How does an antibody grip a helical surface where positive and negative side chains lie side by side, with only a little nonpolar area among them? A charge that suits one neighbour may repel the next, and every polar group that gets buried needs a replacement for the water it loses. This is the problem posed by a site on nitrogen regulatory protein P-II from Maricaulaceae.

The target sequence: MARTVRKKLIAIVETPHLKRLIDLFRQCGVTGFTVLEGREGSGLGGDWTREDVLDATEMKVVLSVMKPETAEKVFELAEPFFARYPGIIYAHDVEVVRGERF

The starting binder, an antibody Fv: VH: QVQLVQSGAEVKKPGASVKVSCKAFGYTFTSYFIHWVRQAPGQGLEWVGWIFASSGMTNYAQKFQGRVTMTRDTSISTAYMELSRLRSDDTAVYYCARSLQHYYPEGGMAYWGQGTMVTVSS VL: DIQMTQSPSSVSASVGDRVTIACRASQSIDVYLNWYQQRPGKAPQLLIYAASNLHSGVPSRFSGSGSGTDFTLTINSLQPEDFATYYCQQDYSPPRTFGGGTKLEIK

The predicted pose of the binder on its target:
Amino acid sequence: MARTVRKKLIAIVETPHLKRLIDLFRQCGVTGFTVLEGREGSGLGGDWTREDVLDATEMKVVLSVMKPETAEKVFELAEPFFARYPGIIYAHDVEVVRGERF
Amino acid sequence: QVQLVQSGAEVKKPGASVKVSCKAFGYTFTSYFIHWVRQAPGQGLEWVGWIFASSGMTNYAQKFQGRVTMTRDTSISTAYMELSRLRSDDTAVYYCARSLQHYYPEGGMAYWGQGTMVTVSS
Amino acid sequence: DIQMTQSPSSVSASVGDRVTIACRASQSIDVYLNWYQQRPGKAPQLLIYAASNLHSGVPSRFSGSGSGTDFTLTINSLQPEDFATYYCQQDYSPPRTFGGGTKLEIK
């Protein structure tokens, strides 16, 4: 069974800005993603406007696997997004079976 | 005043290439997308692709992939579209258009150039 | 690719009439639907973005509605300058696609 290298992107974003991030993915040609609920988290070095459940600001985690060239497009558009909104996006290489599906 | 001014009409033979320019005025060129849209005589509108003026990142409709190249020169606030291996059904008016929003390509094409007629005939 | 279907393809109307143009997407596009006006010999102009928002400088007699797959452009009290071709266009996902256009002619 052949394995293909792809990029796995992980984005952490506040719930009110999730739709804009998903729109960004779609505009770059991302075909699939999964959204996970963030239970709690902590940041370093900045003013925290994100709070735990009690303050109504929740974080979402978006996972997606894509071709390296698609990931480059996402990063290009994500830079101004995360300059404006709290959160983080990062990627690493993964191996997938049925690479043509990504 | 936002304005996009395109290069003049072109007449080409099949197999040639054409490069259309689009000079931007009245806004921060590097903050927006430039879309390219064409319209064959008597026909509707067809999206060719976009370029993000800051990075030069592009997105092309699959129909044009491999034949179209979009570039820009930020020093003169100008976007370009080059279409190669021309054929008679590439005859159309080619428009450049700026995105409504800075940094996001969706939300409409708010400001349009005057169009450039490209005629491909033997 | 998302197919956009406009109806009617043409309509004849008089100054002062109300006209409605329909646009249907082959799949849900949420509210990512724009409307353009194109006068003969001119470039298109944005009228409405995100289904219902009037672009700056567009007269209030233009309105848009819909979400998902079915969208409508309405022009109340037609003016002489409104006789043009109208296009819908989705920007939900690439490639951007346009409807076939609706030509609005003076009766």

All structures and binding effects here are computed, and none is measured. Residues are numbered sequentially along each chain, and the binder's are marked heavy-chain or light-chain. Each mutant is made from, and compared with, the best design so far, called the incumbent.

Q: Would glycine in place of heavy-chain Tyr104 be likely to compromise the binder's hold on the target?

A: Yes, the hold is predicted to weaken. This CDR-H3 tyrosine rests against target Arg20, and without it the model finds no reliable pose. Glycine removes the ring and frees the backbone, either of which could be costly. The starting design remains the incumbent.

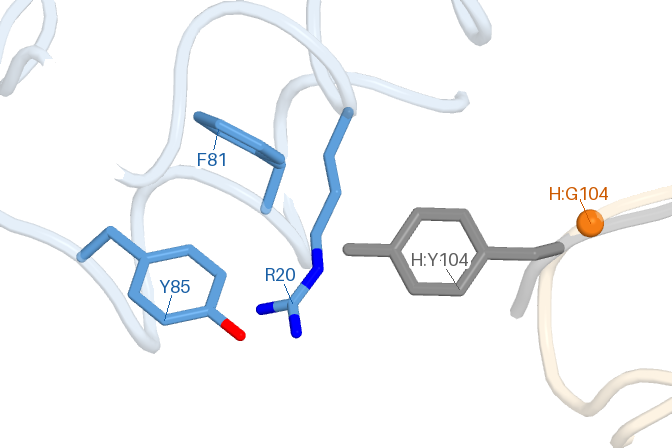
Glycine in place of heavy-chain Tyr104, with the old side chain gray, the new residue orange, and target Arg20, Phe81 and Tyr85 blue. These views use one predicted model apiece and draw its polar contacts as dashes; the text follows the consensus of the predictions, so the two can differ.

Q: Consider asparagine in place of heavy-chain Gln101, with histidine in place of light-chain Ser93. Worth it?

A: Not for binding, where no change is expected. Gln101 only grazes target Arg20, and the shorter asparagine makes no lasting contact. In CDR-L3, histidine keeps the serine's contact with target Arg26 and adds Gly29, but light-chain Tyr92 loses its backbone hydrogen bonds to target Arg26 and Gln27. Gains and losses may cancel, and neither change is kept.

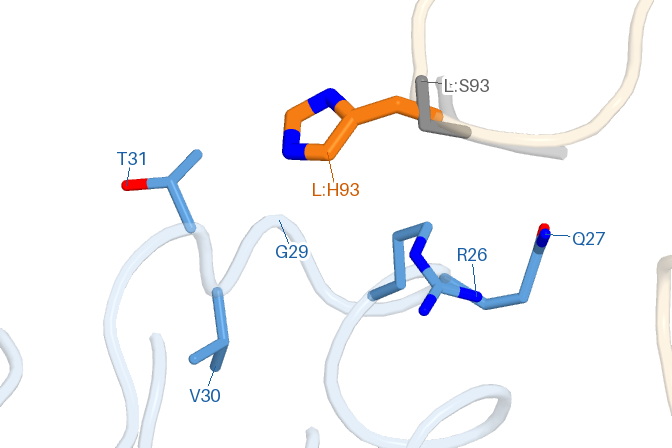
Histidine in place of light-chain Ser93, beside target Arg26, Gln27 and Gly29.

Q: Is a mutant with glutamate in place of heavy-chain Phe33 and isoleucine in place of light-chain Asp30 predicted to bind more weakly than the incumbent, or more strongly?

A: More weakly, most likely. In the incumbent, the CDR-H1 phenylalanine lies against target Leu77, and the CDR-L1 aspartate forms a salt bridge with target Lys19. The mutant cannot be placed with confidence, but both changes look mismatched: a charge faces a leucine, and a hydrocarbon faces a lysine. Both are dropped.

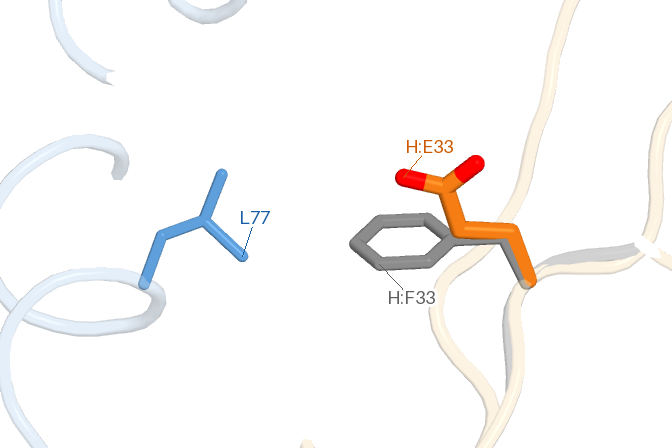
Glutamate in place of heavy-chain Phe33, laid onto the earlier pose beside target Leu77.

Q: What do lysine in place of light-chain Tyr32 and aspartate in place of light-chain Ser93 do to the interaction?

A: They are predicted to loosen it. Tyr32 hydrogen-bonds to target Lys19 and Asp23 and leans on the latter, while Ser93 touches target Arg26. The new charges look complementary on paper, yet no dependable pose emerges. Perhaps a flexible lysine cannot replace the ring, though its effect is not isolated. The incumbent stands.

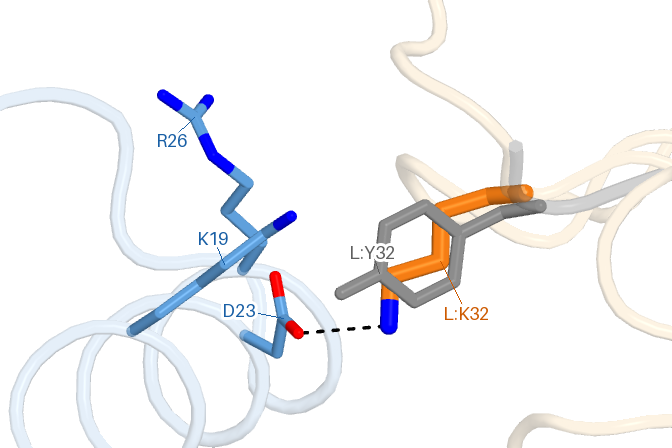
Lysine in place of light-chain Tyr32, with target Lys19, Asp23 and Arg26.

Q: Does glutamate in place of heavy-chain His102 give better computed affinity than the incumbent has?

A: Yes, predicted affinity is better. Neither residue makes steady contact with the target in this comparison, so the contacts do not explain the gain. This CDR-H3 change is carried forward in the new incumbent.

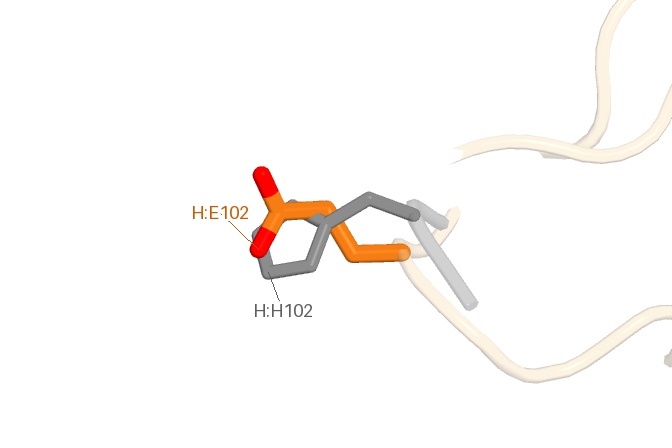
Glutamate in place of heavy-chain His102, with no target residue near enough to draw.

Q: Is a mutant with glutamine in place of light-chain Asp30 and tyrosine in place of light-chain Arg96 expected to be worse at binding than the incumbent?

A: Yes, it is computed to be far worse. The changes remove the charge that pairs with target Lys19 and the CDR-L3 side chain that hydrogen-bonds to target Gln27. Either loss could matter, and the mutant's pose is too uncertain to say more. It is set aside.

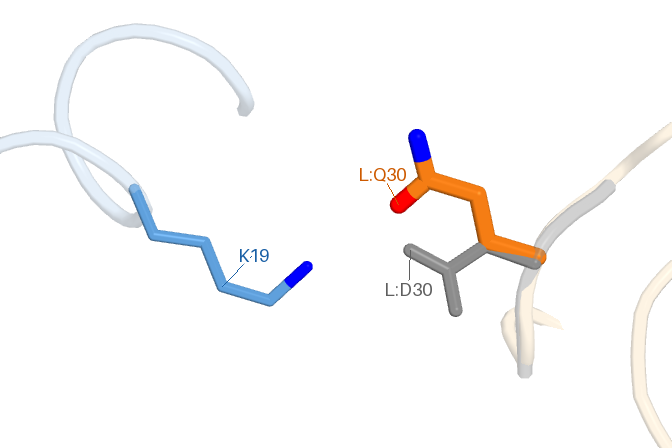
Glutamine in place of light-chain Asp30, laid onto the earlier pose beside target Lys19.

Q: Would histidine in place of heavy-chain Pro105 be likely to compromise the binder's hold?

A: Yes, severely, according to the prediction. The proline sits against target Gln27 and restricts the CDR-H3 backbone. Histidine yields no trustworthy pose, possibly because it is bulkier and no longer braces the loop. Proline stays.

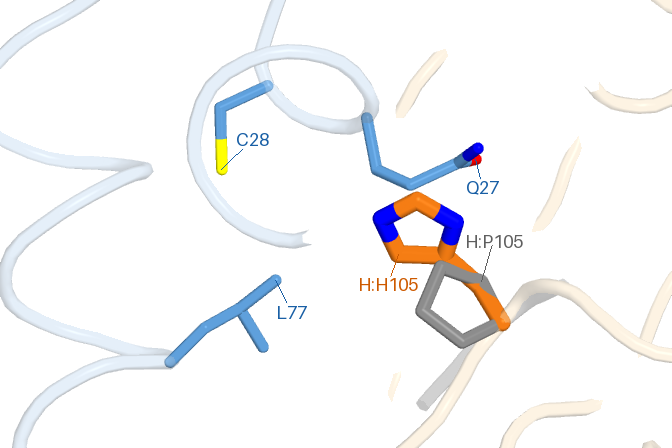
Histidine in place of heavy-chain Pro105, overlaid on the earlier pose with target Gln27, Cys28 and Leu77.

Q: How about tyrosine in place of heavy-chain Phe52, with glutamate in place of heavy-chain Tyr104? Worth it?

A: Probably not, as binding is predicted to fall sharply. In the incumbent, Phe52 of CDR-H2 touches target Leu77, and Tyr104 meets target Arg20. Glutamate might seem a natural partner for arginine, but the model cannot settle on a pose. Together with the glycine mutant, this suggests that the ring at 104 matters, although the new hydroxyl at 52 may share the blame. Neither change is kept.

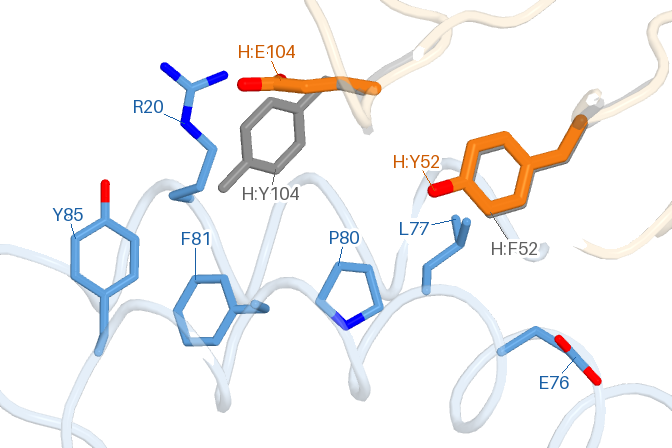
Tyrosine in place of heavy-chain Phe52 and glutamate in place of heavy-chain Tyr104, laid onto the earlier pose with target Arg20, Leu77 and Pro80.

Q: Would tryptophan in place of light-chain Asp30 make predicted binding weaker or stronger?

A: Much weaker, most likely. The aspartate's salt bridge to target Lys19 is no longer possible, and no convincing pose remains. This time the change stands alone, so the position itself matters, whether through lost charge, added bulk or both. Aspartate stays.

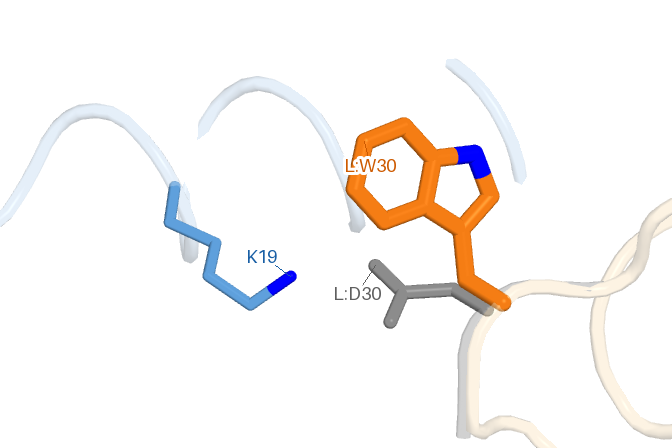
Tryptophan in place of light-chain Asp30, overlaid on the earlier pose beside target Lys19.

Q: What happens to the interaction with histidine in place of heavy-chain Ser55 and tyrosine in place of light-chain Arg96?

A: It is predicted to loosen greatly. The serine hydrogen-bonds to target Glu76 and the arginine to target Gln27, while their replacements cannot be reliably placed. Both mutants with tyrosine at 96 fare badly, which casts suspicion on it without isolating it. The incumbent is unchanged.

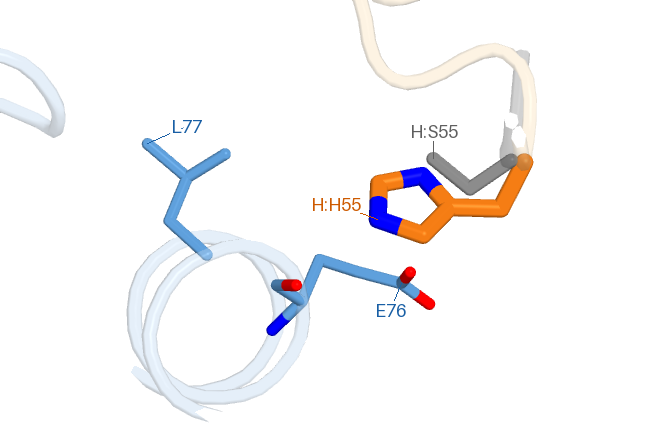
Histidine in place of heavy-chain Ser55, laid onto the earlier pose with target Glu76 and Leu77.

Q: Do alanine in place of heavy-chain Tyr103 and tryptophan in place of light-chain Tyr92 give better modelled affinity than the incumbent has?

A: No, predicted affinity is about equal. Alanine still touches target Pro80. Tryptophan still lies against target Arg26 and keeps the backbone hydrogen bonds to Arg26 and Gln27. Such bonds need no particular side chain, which may explain the tolerance there. Neither change is adopted.

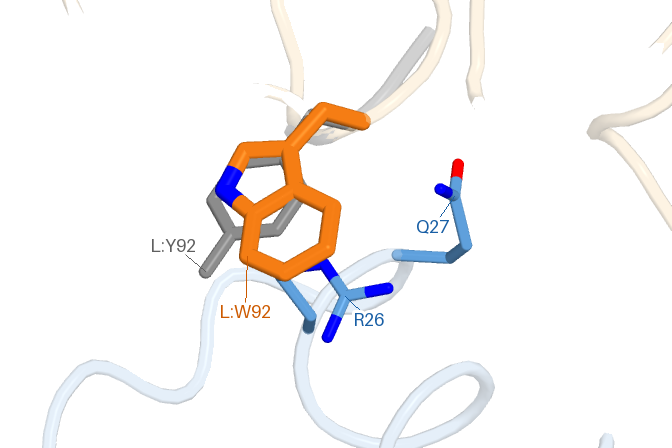
Tryptophan in place of light-chain Tyr92, beside target Arg26 and Gln27.

Q: Is the mutant with valine in place of heavy-chain Glu106 expected to be worse at binding than the incumbent?

A: No, it is predicted to be far better. The glutamate forms a salt bridge with target Arg20, but also sits near the negative charge of target Asp23. Valine gives up the bridge and keeps the contact with target Gln27, while heavy-chain Tyr104 now settles against Asp23 and hydrogen-bonds to it. Relief from repulsion, together with these new contacts, plausibly outweighs the lost bridge. This mutant becomes the incumbent.

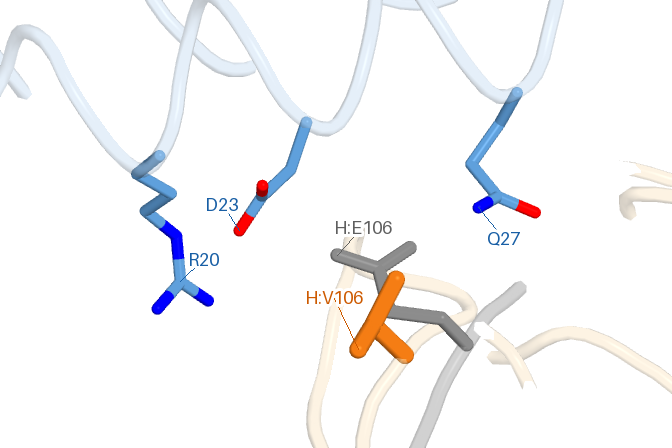
Valine in place of heavy-chain Glu106, with target Arg20, Asp23 and Gln27.

Q: Would isoleucine in place of heavy-chain Tyr103 and phenylalanine in place of heavy-chain Val106 be likely to compromise the hold?

A: Yes, a large loss is predicted. Isoleucine preserves the tyrosine's contacts with target Pro80 and Arg84, while phenylalanine spreads beyond target Gln27 to Arg20 and Asp23. Heavy-chain Tyr104 trades its packing and hydrogen bond with Asp23 for contact with target Leu24, and heavy-chain Gln101 loses a hydrogen bond to Arg20. Light-chain Tyr92 does gain a backbone bond to target Arg26. Crowding by phenylalanine is a reasonable reading, though it is not tested alone. Both changes are dropped.

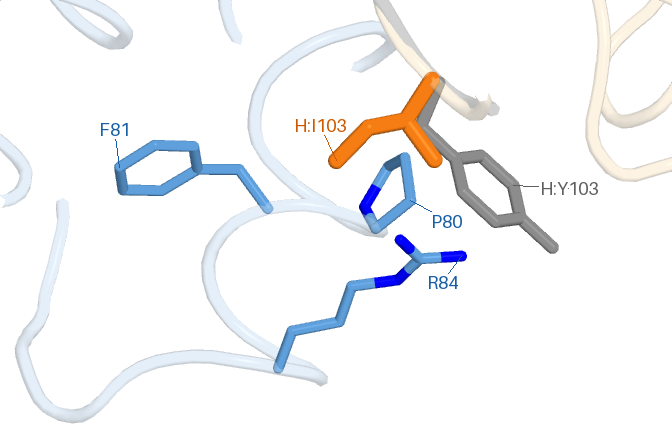
Isoleucine in place of heavy-chain Tyr103, with target Pro80, Phe81 and Arg84.

Q: Consider arginine in place of heavy-chain Ser54, with valine in place of heavy-chain Met57. Worth it?

A: Probably, yes, since a gain in binding is predicted. Where the CDR-H2 serine has no stable contact, arginine reaches target Glu79 to form a salt bridge. Valine retains the methionine's contacts with target Lys73, Glu76 and Leu77. Nearby, heavy-chain Trp50 comes to rest on target Gln27 and Leu77, and heavy-chain Ser55 swaps its hydrogen bond to Glu76 for packing. The bridge and the repacking may both contribute, and both changes are carried forward.

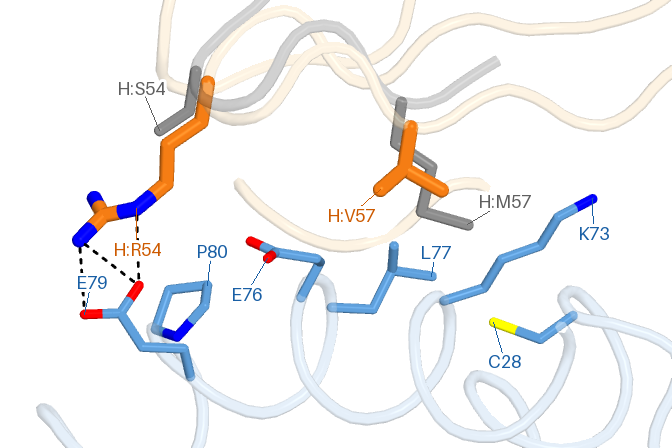
Arginine in place of heavy-chain Ser54 and valine in place of heavy-chain Met57, with target Lys73, Glu76, Leu77 and Glu79.

Q: Is a mutant with methionine in place of heavy-chain Phe52 and histidine in place of heavy-chain Val57 expected to bind more weakly than the incumbent, or more strongly?

A: Far more weakly, by the prediction. Methionine still touches target Leu77 and Pro80, and histidine keeps target Lys73 and Leu77 but loses Glu76. Heavy-chain Ser55 also loses its packing on Glu76, and heavy-chain Thr58 its backbone hydrogen bond to Lys73. The pair seems to disturb how CDR-H2 sits on the helix, and the incumbent stands.

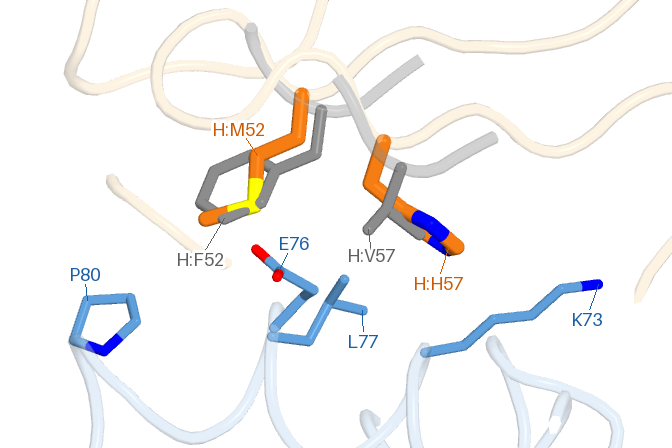
Methionine in place of heavy-chain Phe52 and histidine in place of heavy-chain Val57, with target Lys73, Glu76, Leu77 and Pro80.

The best design overall carries heavy-chain Arg54, Val57, Glu102 and Val106, and is predicted to bind far better than the start, with a confidently modelled interface.

Its sequence: VH: QVQLVQSGAEVKKPGASVKVSCKAFGYTFTSYFIHWVRQAPGQGLEWVGWIFARSGVTNYAQKFQGRVTMTRDTSISTAYMELSRLRSDDTAVYYCARSLQEYYPVGGMAYWGQGTMVTVSS VL: DIQMTQSPSSVSASVGDRVTIACRASQSIDVYLNWYQQRPGKAPQLLIYAASNLHSGVPSRFSGSGSGTDFTLTINSLQPEDFATYYCQQDYSPPRTFGGGTKLEIK

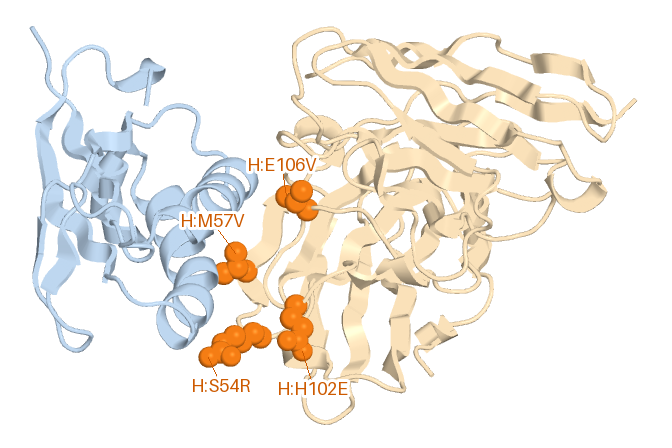
The whole final complex, with the target pale blue, the binder pale orange, and side chains that differ from the start as orange spheres.

The predictions favor a binder that surrounds target Gln27 with compact packing from heavy-chain Pro105 and Val106 and light-chain Pro94, and with hydrogen bonds from light-chain Arg96 and the CDR-L3 backbone. Target Asp23 is well served by tyrosines that both pack and hydrogen-bond, at heavy-chain 104 and light-chain 32. Around target Leu77, the favored surface is aromatic or nonpolar, built from heavy-chain Phe33, Trp50, Phe52 and Val57, with Arg54 reaching for target Glu79 alongside.

They also favor glutamate at heavy-chain 102, for unclear reasons, and aspartate at light-chain 30, although its bridge to target Lys19 is not among the final contacts. Heavy-chain 103 and light-chain 92 appear more forgiving. The predictions argue against removing the tyrosines that meet target Asp23, replacing the heavy-chain proline, or putting a negative charge, and probably a large ring, at heavy-chain 106. On a surface of mixed charge, judge each salt bridge together with its neighbours.